# Reading a nanobody interface with a Salinimicrobium lipocalin-like protein

The starting design is a 119-residue nanobody that sets all three of its CDR loops against a lipocalin-like domain-containing protein from Salinimicrobium. Every structure and binding change described here is a computer prediction, not a measurement.

Target sequence: MKKYLLLLAAFGLFLFSSCSEDDDGGETENSIVATWQLTAVNPTIPGWDLSACDENPEITFSTNGSADWTLYDSENNCAAVSSTGDWVKNSDGTYTITIPDVGEFDGTVNFSGANKFTFNTSVQTFPVVLTFEK

Starting nanobody: EVQLVESGGGLVQPGGSLRLSCAASGRTFFILAMGWFRQAPGQEREFVALIYLIYSITDYSDSAKGRFTISRDNAKNTVYLQMNSLKPEDTGVYFCAADTNNGLTFNYWGQGTQVTVSS

Predicted starting complex, target first:
């Protein structure tokens, strides 16, 4: 076994186990499969005023590919309104979230620890960042 | 479900002005854009103006540019169409529409308000 080949294999497999490397040595990857609260929308969208009710909108991503959305209608005593959509993680690592009567949102997920992520997407062709926390 | 209610239509002479209003109610959280469309008898419904809720960016048909102004009252989920220099060819039923889909498909519509421009 050639020592530079071991270093390249080890480095390249460590770099290269980096090659199949989606796996950082037994660390658990963060997952969106959970219930999350929508805590920020940037830029602000006027109809998406998160301060109007005590409860933030919520989304639950399930392993079966469902995305259950709940919001609180400030015009109806903050009554809960729910819808069921779908989500998928695409082969390129992006996510597609589809909510009936709301649309399809393609974007990237960036975790800040296990309890927070941002979803960088577009709304009507405008860049929008959604912040989710559990 | 979103409900849209138009008002402000009527009979006006050529060169006159009207202001249309559209009040949105129900599940307004998901509204991403609102617009005005019109339909003359025997014609297809045609685009007049829209406003994106994000940044309040507006767009107009060629026939509306320079004469019509769309605006929005953030506090009331209400959009307006100020129509100036009205012509007989502006006659028709004016529909308010809302888009809750991320793609400008305009999936909610009002019942319409009649605008008649004649001497």
């Amino acid at each position: 076994m050639k020592k530079y080949l071991l270093l390249l294999a080890a480095f390249g497999l460590f770099l290269f186990s980096s090659c199949s490397e989606d796996d950082d040595g037994g660390e658990t990857e963060n997952s969106i499969v959970a219930t999350w609260q929508l805590t920020a929308v940037n830029p602000t969208i006027p109809g998406w005023d998160l301060s109007a009710c005590d409860e933030n909108p919520e989304i639950t991503f399930s392993t079966n590919g469902s995305a259950d959305w709940t919001l609180y209608d400030s015009e109806n005593n903050c009554a809960a309104v729910s819808s069921t959509g779908d989500w998928v993680k695409n082969s390129d690592g992006t996510y597609t979230i589809t909510i009936p009567d709301v649309g399809e949102f393609d974007g990237t997920v960036n975790f800040s620890g296990a309890n927070k992520f941002t979803f960088n997407t577009s709304v009507q062709t405008f860049p929008v960042v959604l912040t989710f926390e559990k | 479900e979103v409900q849209l209610v138009e008002s402000g239509g009527g009979l006006v002479q050529p060169g006159g002005s009207l202001r249309l209003s559209c009040a949105a109610s129900g599940r307004t959280f998901f509204i991403l854009a609102m617009g005005w469309f019109r339909q003359a008898p025997g014609q297809e419904r045609e685009f007049v103006a829209l406003i994106y809720l994000i940044y309040s960016i507006t767009d107009y048909s060629d026939s509306a540019k320079g004469r019509f102004t769309i605006s929005r009252d953030n506090a009331k989920n209400t959009v307006y169409l100020q129509m100036n220099s009205l012509k007989p060819e502006d006659t028709g039923v004016y529909f308010c529409a809302a888009d809750t889909n991320n793609g400008l498909t305009f999936n909610y519509w009002g019942q319409g308000t009649q605008v008649t421009v004649s001497s």

Residues are numbered sequentially along each chain, not by an antibody scheme. In CDR1, Phe29 rests on the target's Gly47 and Leu71, Phe30 on its Trp69, Leu71 and Val102, and Leu32 on its Val123 and Gln124. In CDR2, Tyr52, Ile54, Tyr55 and Ile57 gather around the target's Phe126. In CDR3, Asp99 hydrogen-bonds to the target's Gln124, while Asn102 bonds to the target backbone at Val102, Glu104, Ser122 and Gln124.

Each mutant carries one or more swaps in the nanobody and is compared with the reference, the best design up to that point.

## Target Gln124 and the CDR1 side chains

Under the swap of Asp99 to Ser, predicted affinity for the target goes up. Both versions of this CDR3 residue hydrogen-bond to the target's Gln124, so the contacts alone do not explain the gain. Serine may offer the same bond without the cost of pulling a charged group away from water. This mutant becomes the reference.

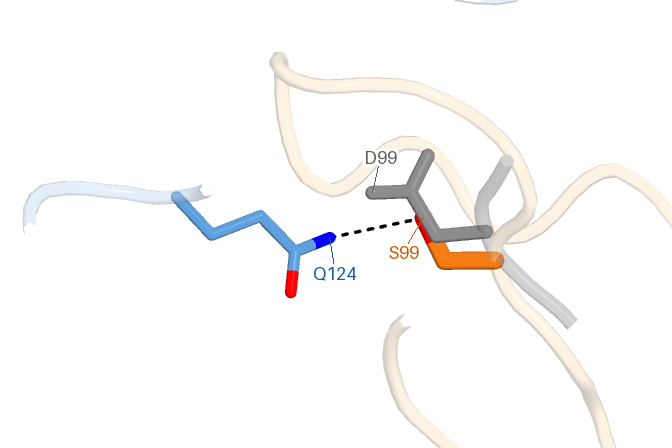
Asp99 to Ser beside the target's Gln124, with the old side chain in gray, the new one in orange and target residues in blue. The close-ups each come from a single predicted structure, whose polar contacts are dashed; the description keeps to bonds found in a majority of the models.

The interaction made by the Phe29 to Trp mutant keeps roughly the predicted strength of the reference. The larger CDR1 ring still lies on the target's Gly47 and Leu71, keeps the backbone hydrogen bond to Trp48, and also reaches Asp73. There seems to be room for it, but the added contact brings no clear benefit and the reference stays.

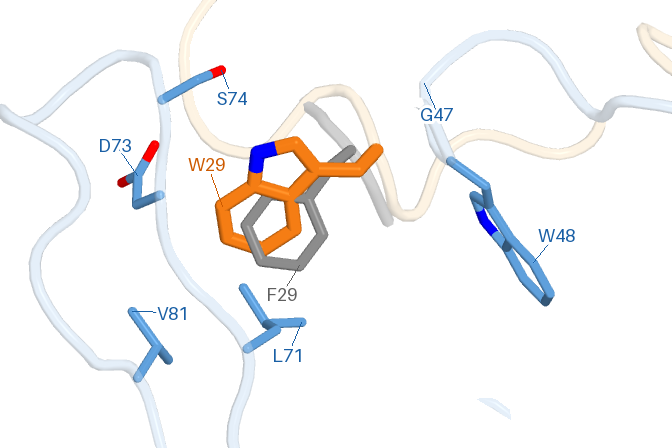
Phe29 to Trp among the target's Gly47, Trp48, Leu71, Asp73 and Val81.

Swapping Leu32 to Phe together with Gly103 to Asp is predicted to improve binding. In CDR1, Phe32 keeps leucine's contacts with the target's Val123 and Gln124 and adds Ile45 and Val102, while nearby Phe30 gains the target's Trp48. Position 103, in CDR3, has no consistent target contact before or after. Better filling of a hydrophobic patch is a plausible explanation, although neither swap is tested alone. Both enter the reference.

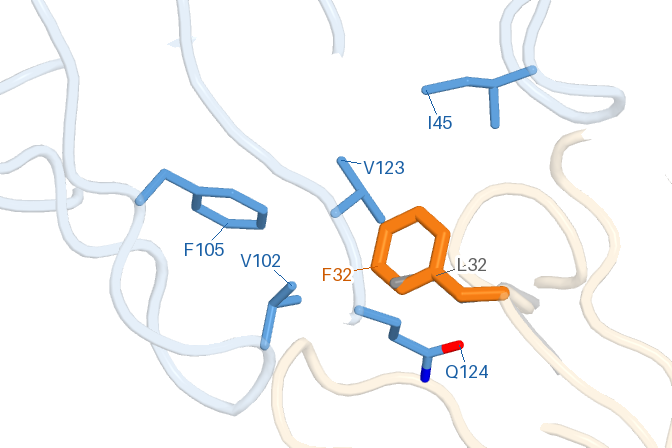
Leu32 to Phe with the target's Ile45, Val102, Phe105, Val123 and Gln124.

With Thr28 to Met and Phe32 to Tyr, computed affinity falls sharply, and the mutant is set aside. Position 28 in CDR1 only trades a faint contact with the target's Glu75 for equally faint ones with Pro46 and Gly47. Tyr32 loses the target's Ile45 and Val102, and Phe29 loses its backbone bond to the target's Trp48. A hydroxyl among nonpolar side chains could push the loop out of place, but the methionine may also contribute.

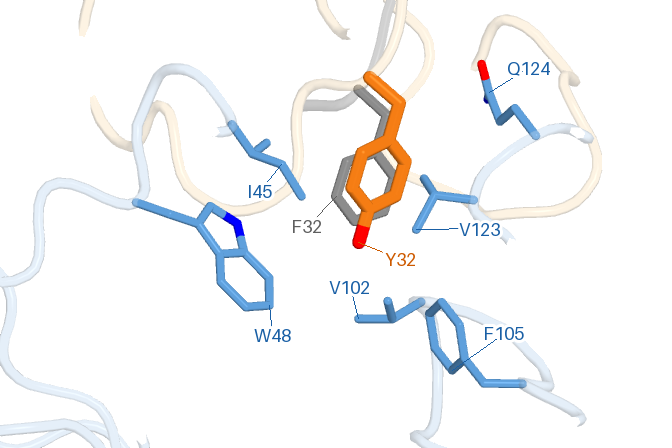
Phe32 to Tyr with the target's Ile45, Trp48, Val102, Val123 and Gln124.

## CDR2 and the loops beside it

The mutant combining Tyr52 to His and Leu53 to Met has an interaction of about the same modelled strength as the reference. His52 keeps the contact with the target's Phe126 but gives up Gln124, and Met53 sits on the target's Pro46 as leucine does. This part of CDR2 appears fairly tolerant, unless the two effects cancel. The reference is unchanged.

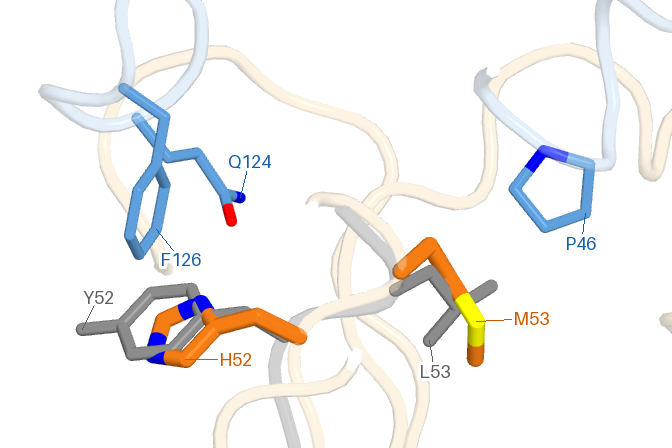
Tyr52 to His and Leu53 to Met near the target's Pro46, Gln124 and Phe126.

Combining Phe29 to Trp, Leu53 to Ser and Ile57 to Ala improves predicted binding. All three positions keep their target partners: Trp48, Leu71, Asp73 and Val81 for position 29, Pro46 for position 53, and Phe126 for position 57. Framework Lys76 newly meets the target's Pro46 and Gly47, while Phe30 leaves its Leu71.

The smaller CDR2 side chains may let the nanobody settle differently. Trp29 makes little difference by itself in the earlier background, but the gain here cannot be assigned to one swap. All three are carried forward.

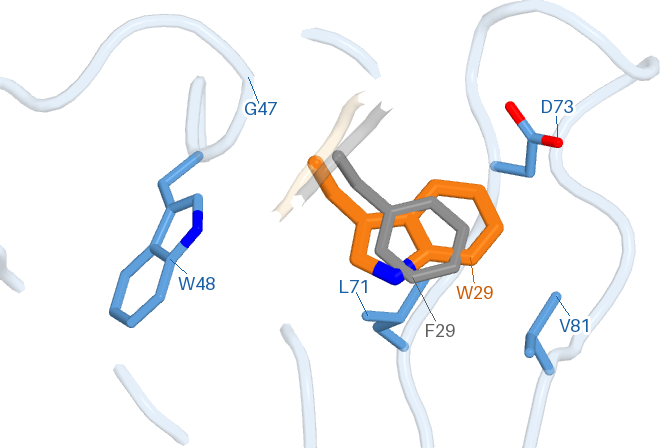
Phe29 to Trp against the target's Gly47, Trp48, Leu71, Asp73 and Val81.

Under Phe30 to Trp, Tyr55 to Trp and Asn102 to Asp, expected affinity drops steeply. The mutant has no reliable placement on the target, so its contacts cannot be read. In the reference, Phe30 fits against the target's Trp48, Trp69 and Val102, Tyr55 against Pro43 and Phe126, and Asn102 along the backbone. Larger rings could crowd their sites, and aspartate lacks asparagine's side-chain hydrogen-bond donor. Any of these could matter, and none of the swaps is kept.

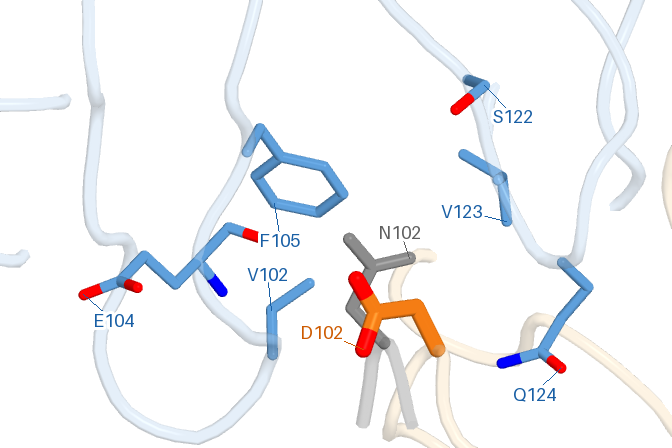
Asn102 to Asp with the target's Val102, Glu104, Phe105, Ser122, Val123 and Gln124.

The interaction made by the Ser99 to Gly mutant loses predicted strength against the reference. Glycine has no side chain, and the hydrogen bond from this position to the target's Gln124 disappears. Because the swap comes alone, it suggests that the small polar group is useful, though added flexibility in CDR3 may also cost something. Ser99 stays.

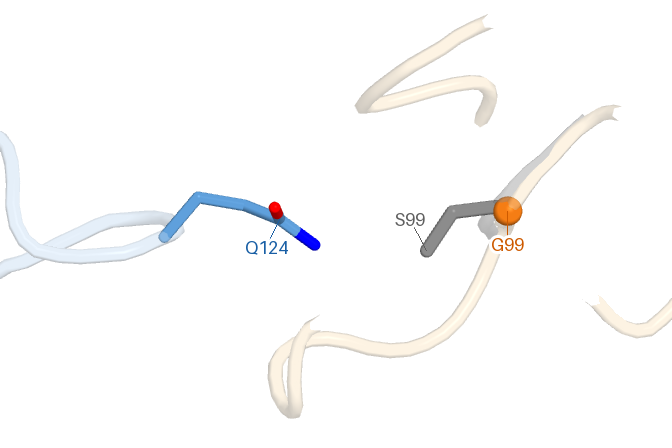
Ser99 to Gly next to the target's Gln124.

Making Arg27 to Thr, Tyr55 to Pro and Asn102 to Gly together greatly weakens predicted binding, and again no dependable complex emerges. In the reference, Arg27 of CDR1 only grazes the target's Val81, whereas the other two residues have substantial contacts. Removing both the ring beside the target's Phe126 and the amide along its backbone is the likelier cause. The reference stands.

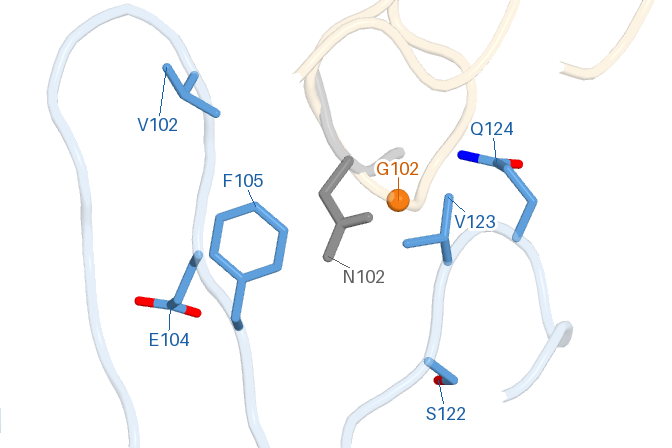
Asn102 to Gly with the target's Val102, Glu104, Phe105, Ser122, Val123 and Gln124.

With Tyr55 to Pro alone, modelled affinity goes down. Proline still touches the target's Phe126 but no longer reaches Pro43, and neighboring Ile54 shifts from the target's Phe126 toward Pro43 and Val128. Tyrosine's broad ring probably spans this surface better, and proline may also constrain CDR2. The loss is smaller than in the triple mutant, suggesting that the other swaps there add to the damage. Tyr55 is retained.

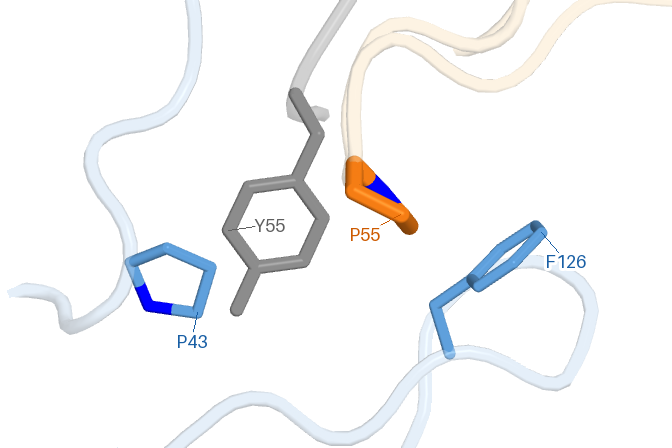
Tyr55 to Pro beside the target's Pro43 and Phe126.

## Around the target's Val102 and Pro46

The Phe30 to Ile mutant forms a weaker predicted interaction than the reference. Phenylalanine lies against the target's Trp48, Trp69 and Val102, but isoleucine makes no lasting target contact. Lys76 also leaves the target's Pro46 and Gly47. Being hydrophobic is apparently not enough here, as the shorter, branched side chain seems unable to reach where the flat ring does. The swap is dropped.

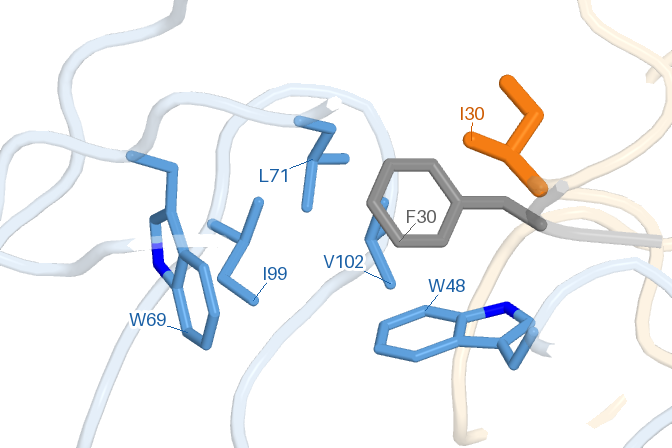
Phe30 to Ile with the target's Trp48, Trp69, Leu71, Ile99 and Val102.

Phe30 to Ile combined with Ala33 to Ser and Tyr52 to Phe weakens computed binding. Ser33 in CDR1 turns a marginal contact with the target's Gln124 into a hydrogen bond, and Phe52 keeps tyrosine's contacts with Gln124 and Phe126. Ile30, however, only brushes the target's Asp101 and Val102. Since isoleucine also loses on its own, the new bond probably fails to make up for the missing ring. The reference stays.

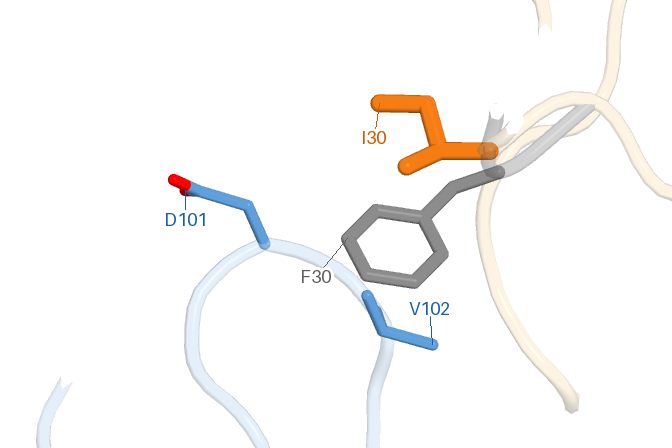
Phe30 to Ile near the target's Asp101 and Val102, with the old binder laid onto the new pose.

Under Ser53 to Thr, predicted affinity holds about steady. Both side chains rest on the target's Pro46, and the extra methyl group finds no new partner. Leucine and methionine also make this contact, so it seems to need no precise shape. Ser53 remains in the reference.

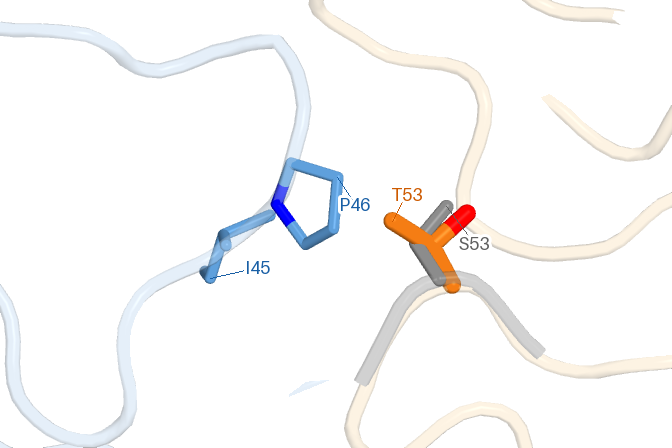
Ser53 to Thr beside the target's Ile45 and Pro46.

The interaction made by the Asn102 to His mutant is predicted to lose strength. Histidine keeps the backbone pairing with the target's Val102, the bond to the Glu104 backbone and the contact with Phe105. It adds a bond to the Ser122 backbone and packing on Gly103 and Glu104, but gives up Val123, and the nanobody's Asn101 leaves the target's Val102.

So many contacts persist that they do not readily explain the loss. The compact amide may simply fit this site with less strain than a ring. Asn102 stays.

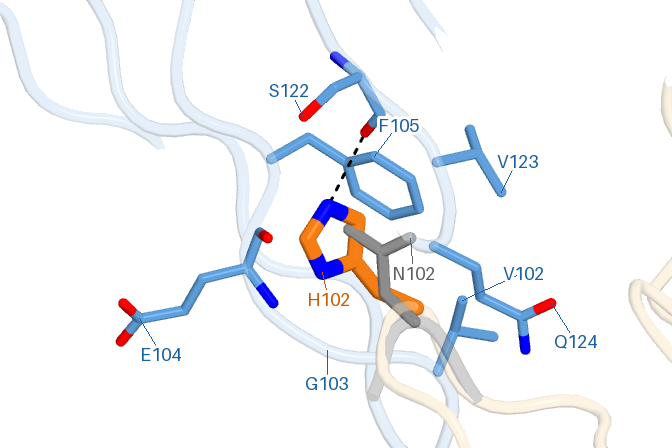
Asn102 to His among the target's Val102, Gly103, Glu104, Phe105, Ser122, Val123 and Gln124.

Pairing Phe32 to Tyr with Asn102 to Thr weakens modelled binding. Of the reference's Phe32 partners on the target, Tyr32 keeps only Val123, losing Trp48, Val102 and Gln124. Thr102 still bonds to the target backbone at Glu104 and Gln124, but no longer pairs with Val102. Framework Asn77 also loses its hydrogen bond to the target's Glu75. Both edited sites give up contacts, so either swap could be responsible, and neither is kept.

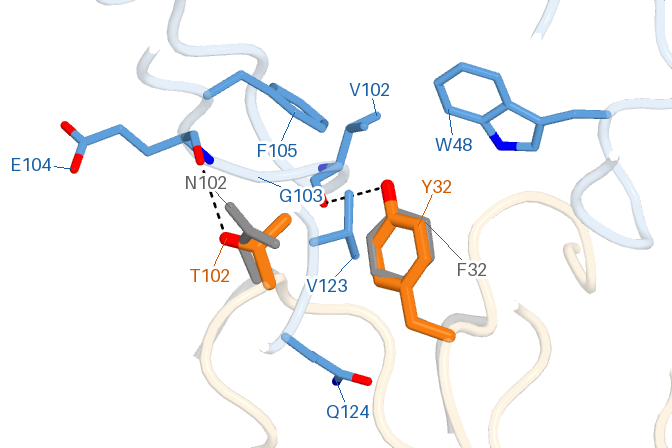
Asn102 to Thr and Phe32 to Tyr with the target's Trp48, Val102, Glu104, Phe105, Val123 and Gln124.

## Where CDR1 and CDR3 meet the target

With Trp29 to Val, expected affinity declines. Tryptophan covers the target's Leu71, Asp73 and Val81 and bonds through its backbone to Trp48, while valine just skims Asp73. The rest of CDR1 rearranges: Arg27 forms a salt bridge with the target's Asp73, but Phe30 leaves Trp69 and Val102, and Phe32 leaves Trp48. A large ring at position 29 probably helps seat the whole loop, so the reference keeps it.

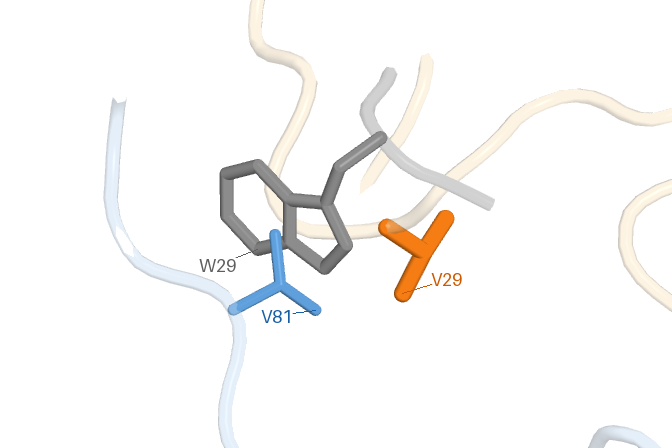
Trp29 to Val near the target's Val81, with the old binder laid onto the new pose.

The mutant carrying Phe32 to Tyr and Ser53 to Arg makes a far weaker predicted interaction, with no trustworthy bound arrangement. Arginine brings a long, charged side chain to the position beside the target's Pro46, and tyrosine adds a hydroxyl where Phe32 meets largely nonpolar partners. Every mutant containing Tyr32 fares worse, which makes it suspect, but it never appears alone. The reference is unchanged.

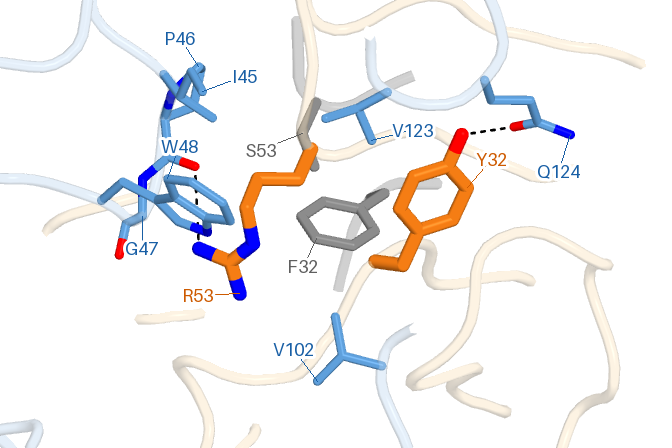
Phe32 to Tyr and Ser53 to Arg with the target's Ile45, Pro46, Trp48, Val102, Val123 and Gln124.

Swapping Ser99 to Ile along with Asn101 to Asp greatly weakens computed binding. Isoleucine cannot form serine's hydrogen bond and hardly reaches the target's Gln124. The nanobody's Asp101 keeps asparagine's contact with the target's Val102 and its backbone bond to Gln124, but brings a negative charge near the target's own Asp101. The lost bond and charge repulsion may both contribute. Neither swap is adopted.

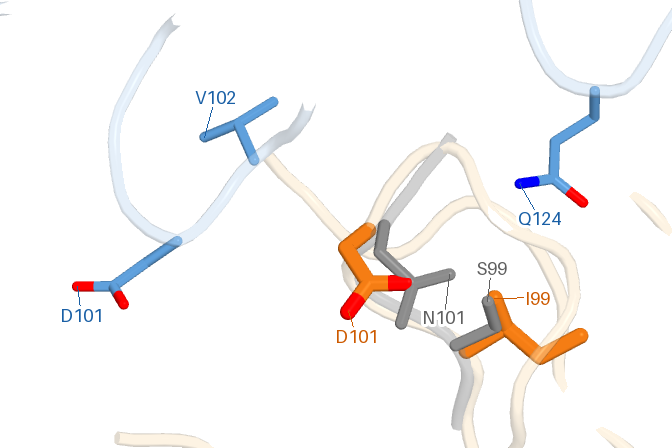
Asn101 to Asp and Ser99 to Ile near the target's Asp101, Val102 and Gln124.

## The assembled interface

The best design overall carries Phe29 to Trp, Leu32 to Phe, Leu53 to Ser, Ile57 to Ala, Asp99 to Ser and Gly103 to Asp. It is predicted to bind far better than the starting nanobody, with a confidently modelled interface.

Final nanobody: EVQLVESGGGLVQPGGSLRLSCAASGRTWFIFAMGWFRQAPGQEREFVALIYSIYSATDYSDSAKGRFTISRDNAKNTVYLQMNSLKPEDTGVYFCAASTNNDLTFNYWGQGTQVTVSS

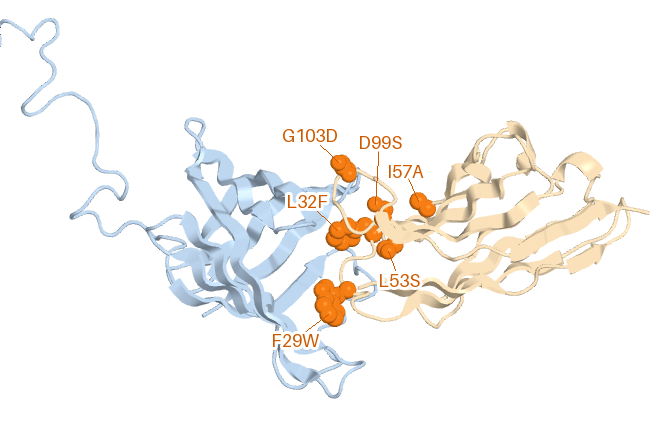
The whole final complex, with the target in pale blue, the nanobody in pale orange and side chains that differ from the start as orange spheres.

## What this target wants from a binder

The predictions favor aromatic rings in CDR1: Trp or Phe at position 29 over the target's Leu71 and Val81, Phe30 against its Trp48, Trp69 and Val102, and Phe32 against its Trp48, Val102 and Val123. In CDR2, they favor Tyr55 spanning the target's Pro43 and Phe126, while positions 53 and 57 accept small side chains.

In CDR3, they favor compact, neutral polar residues, with Ser99 bonding to the target's Gln124 and Asn102 bonding to its backbone.

They disfavor smaller aliphatic residues at positions 29 and 30, proline at 55, a side chain that cannot hydrogen-bond at 99, and histidine at 102. Tyr32, Arg53, Asp101, Ile99 and the other replacements of Asn102 also deserve caution, although each is seen only alongside other swaps.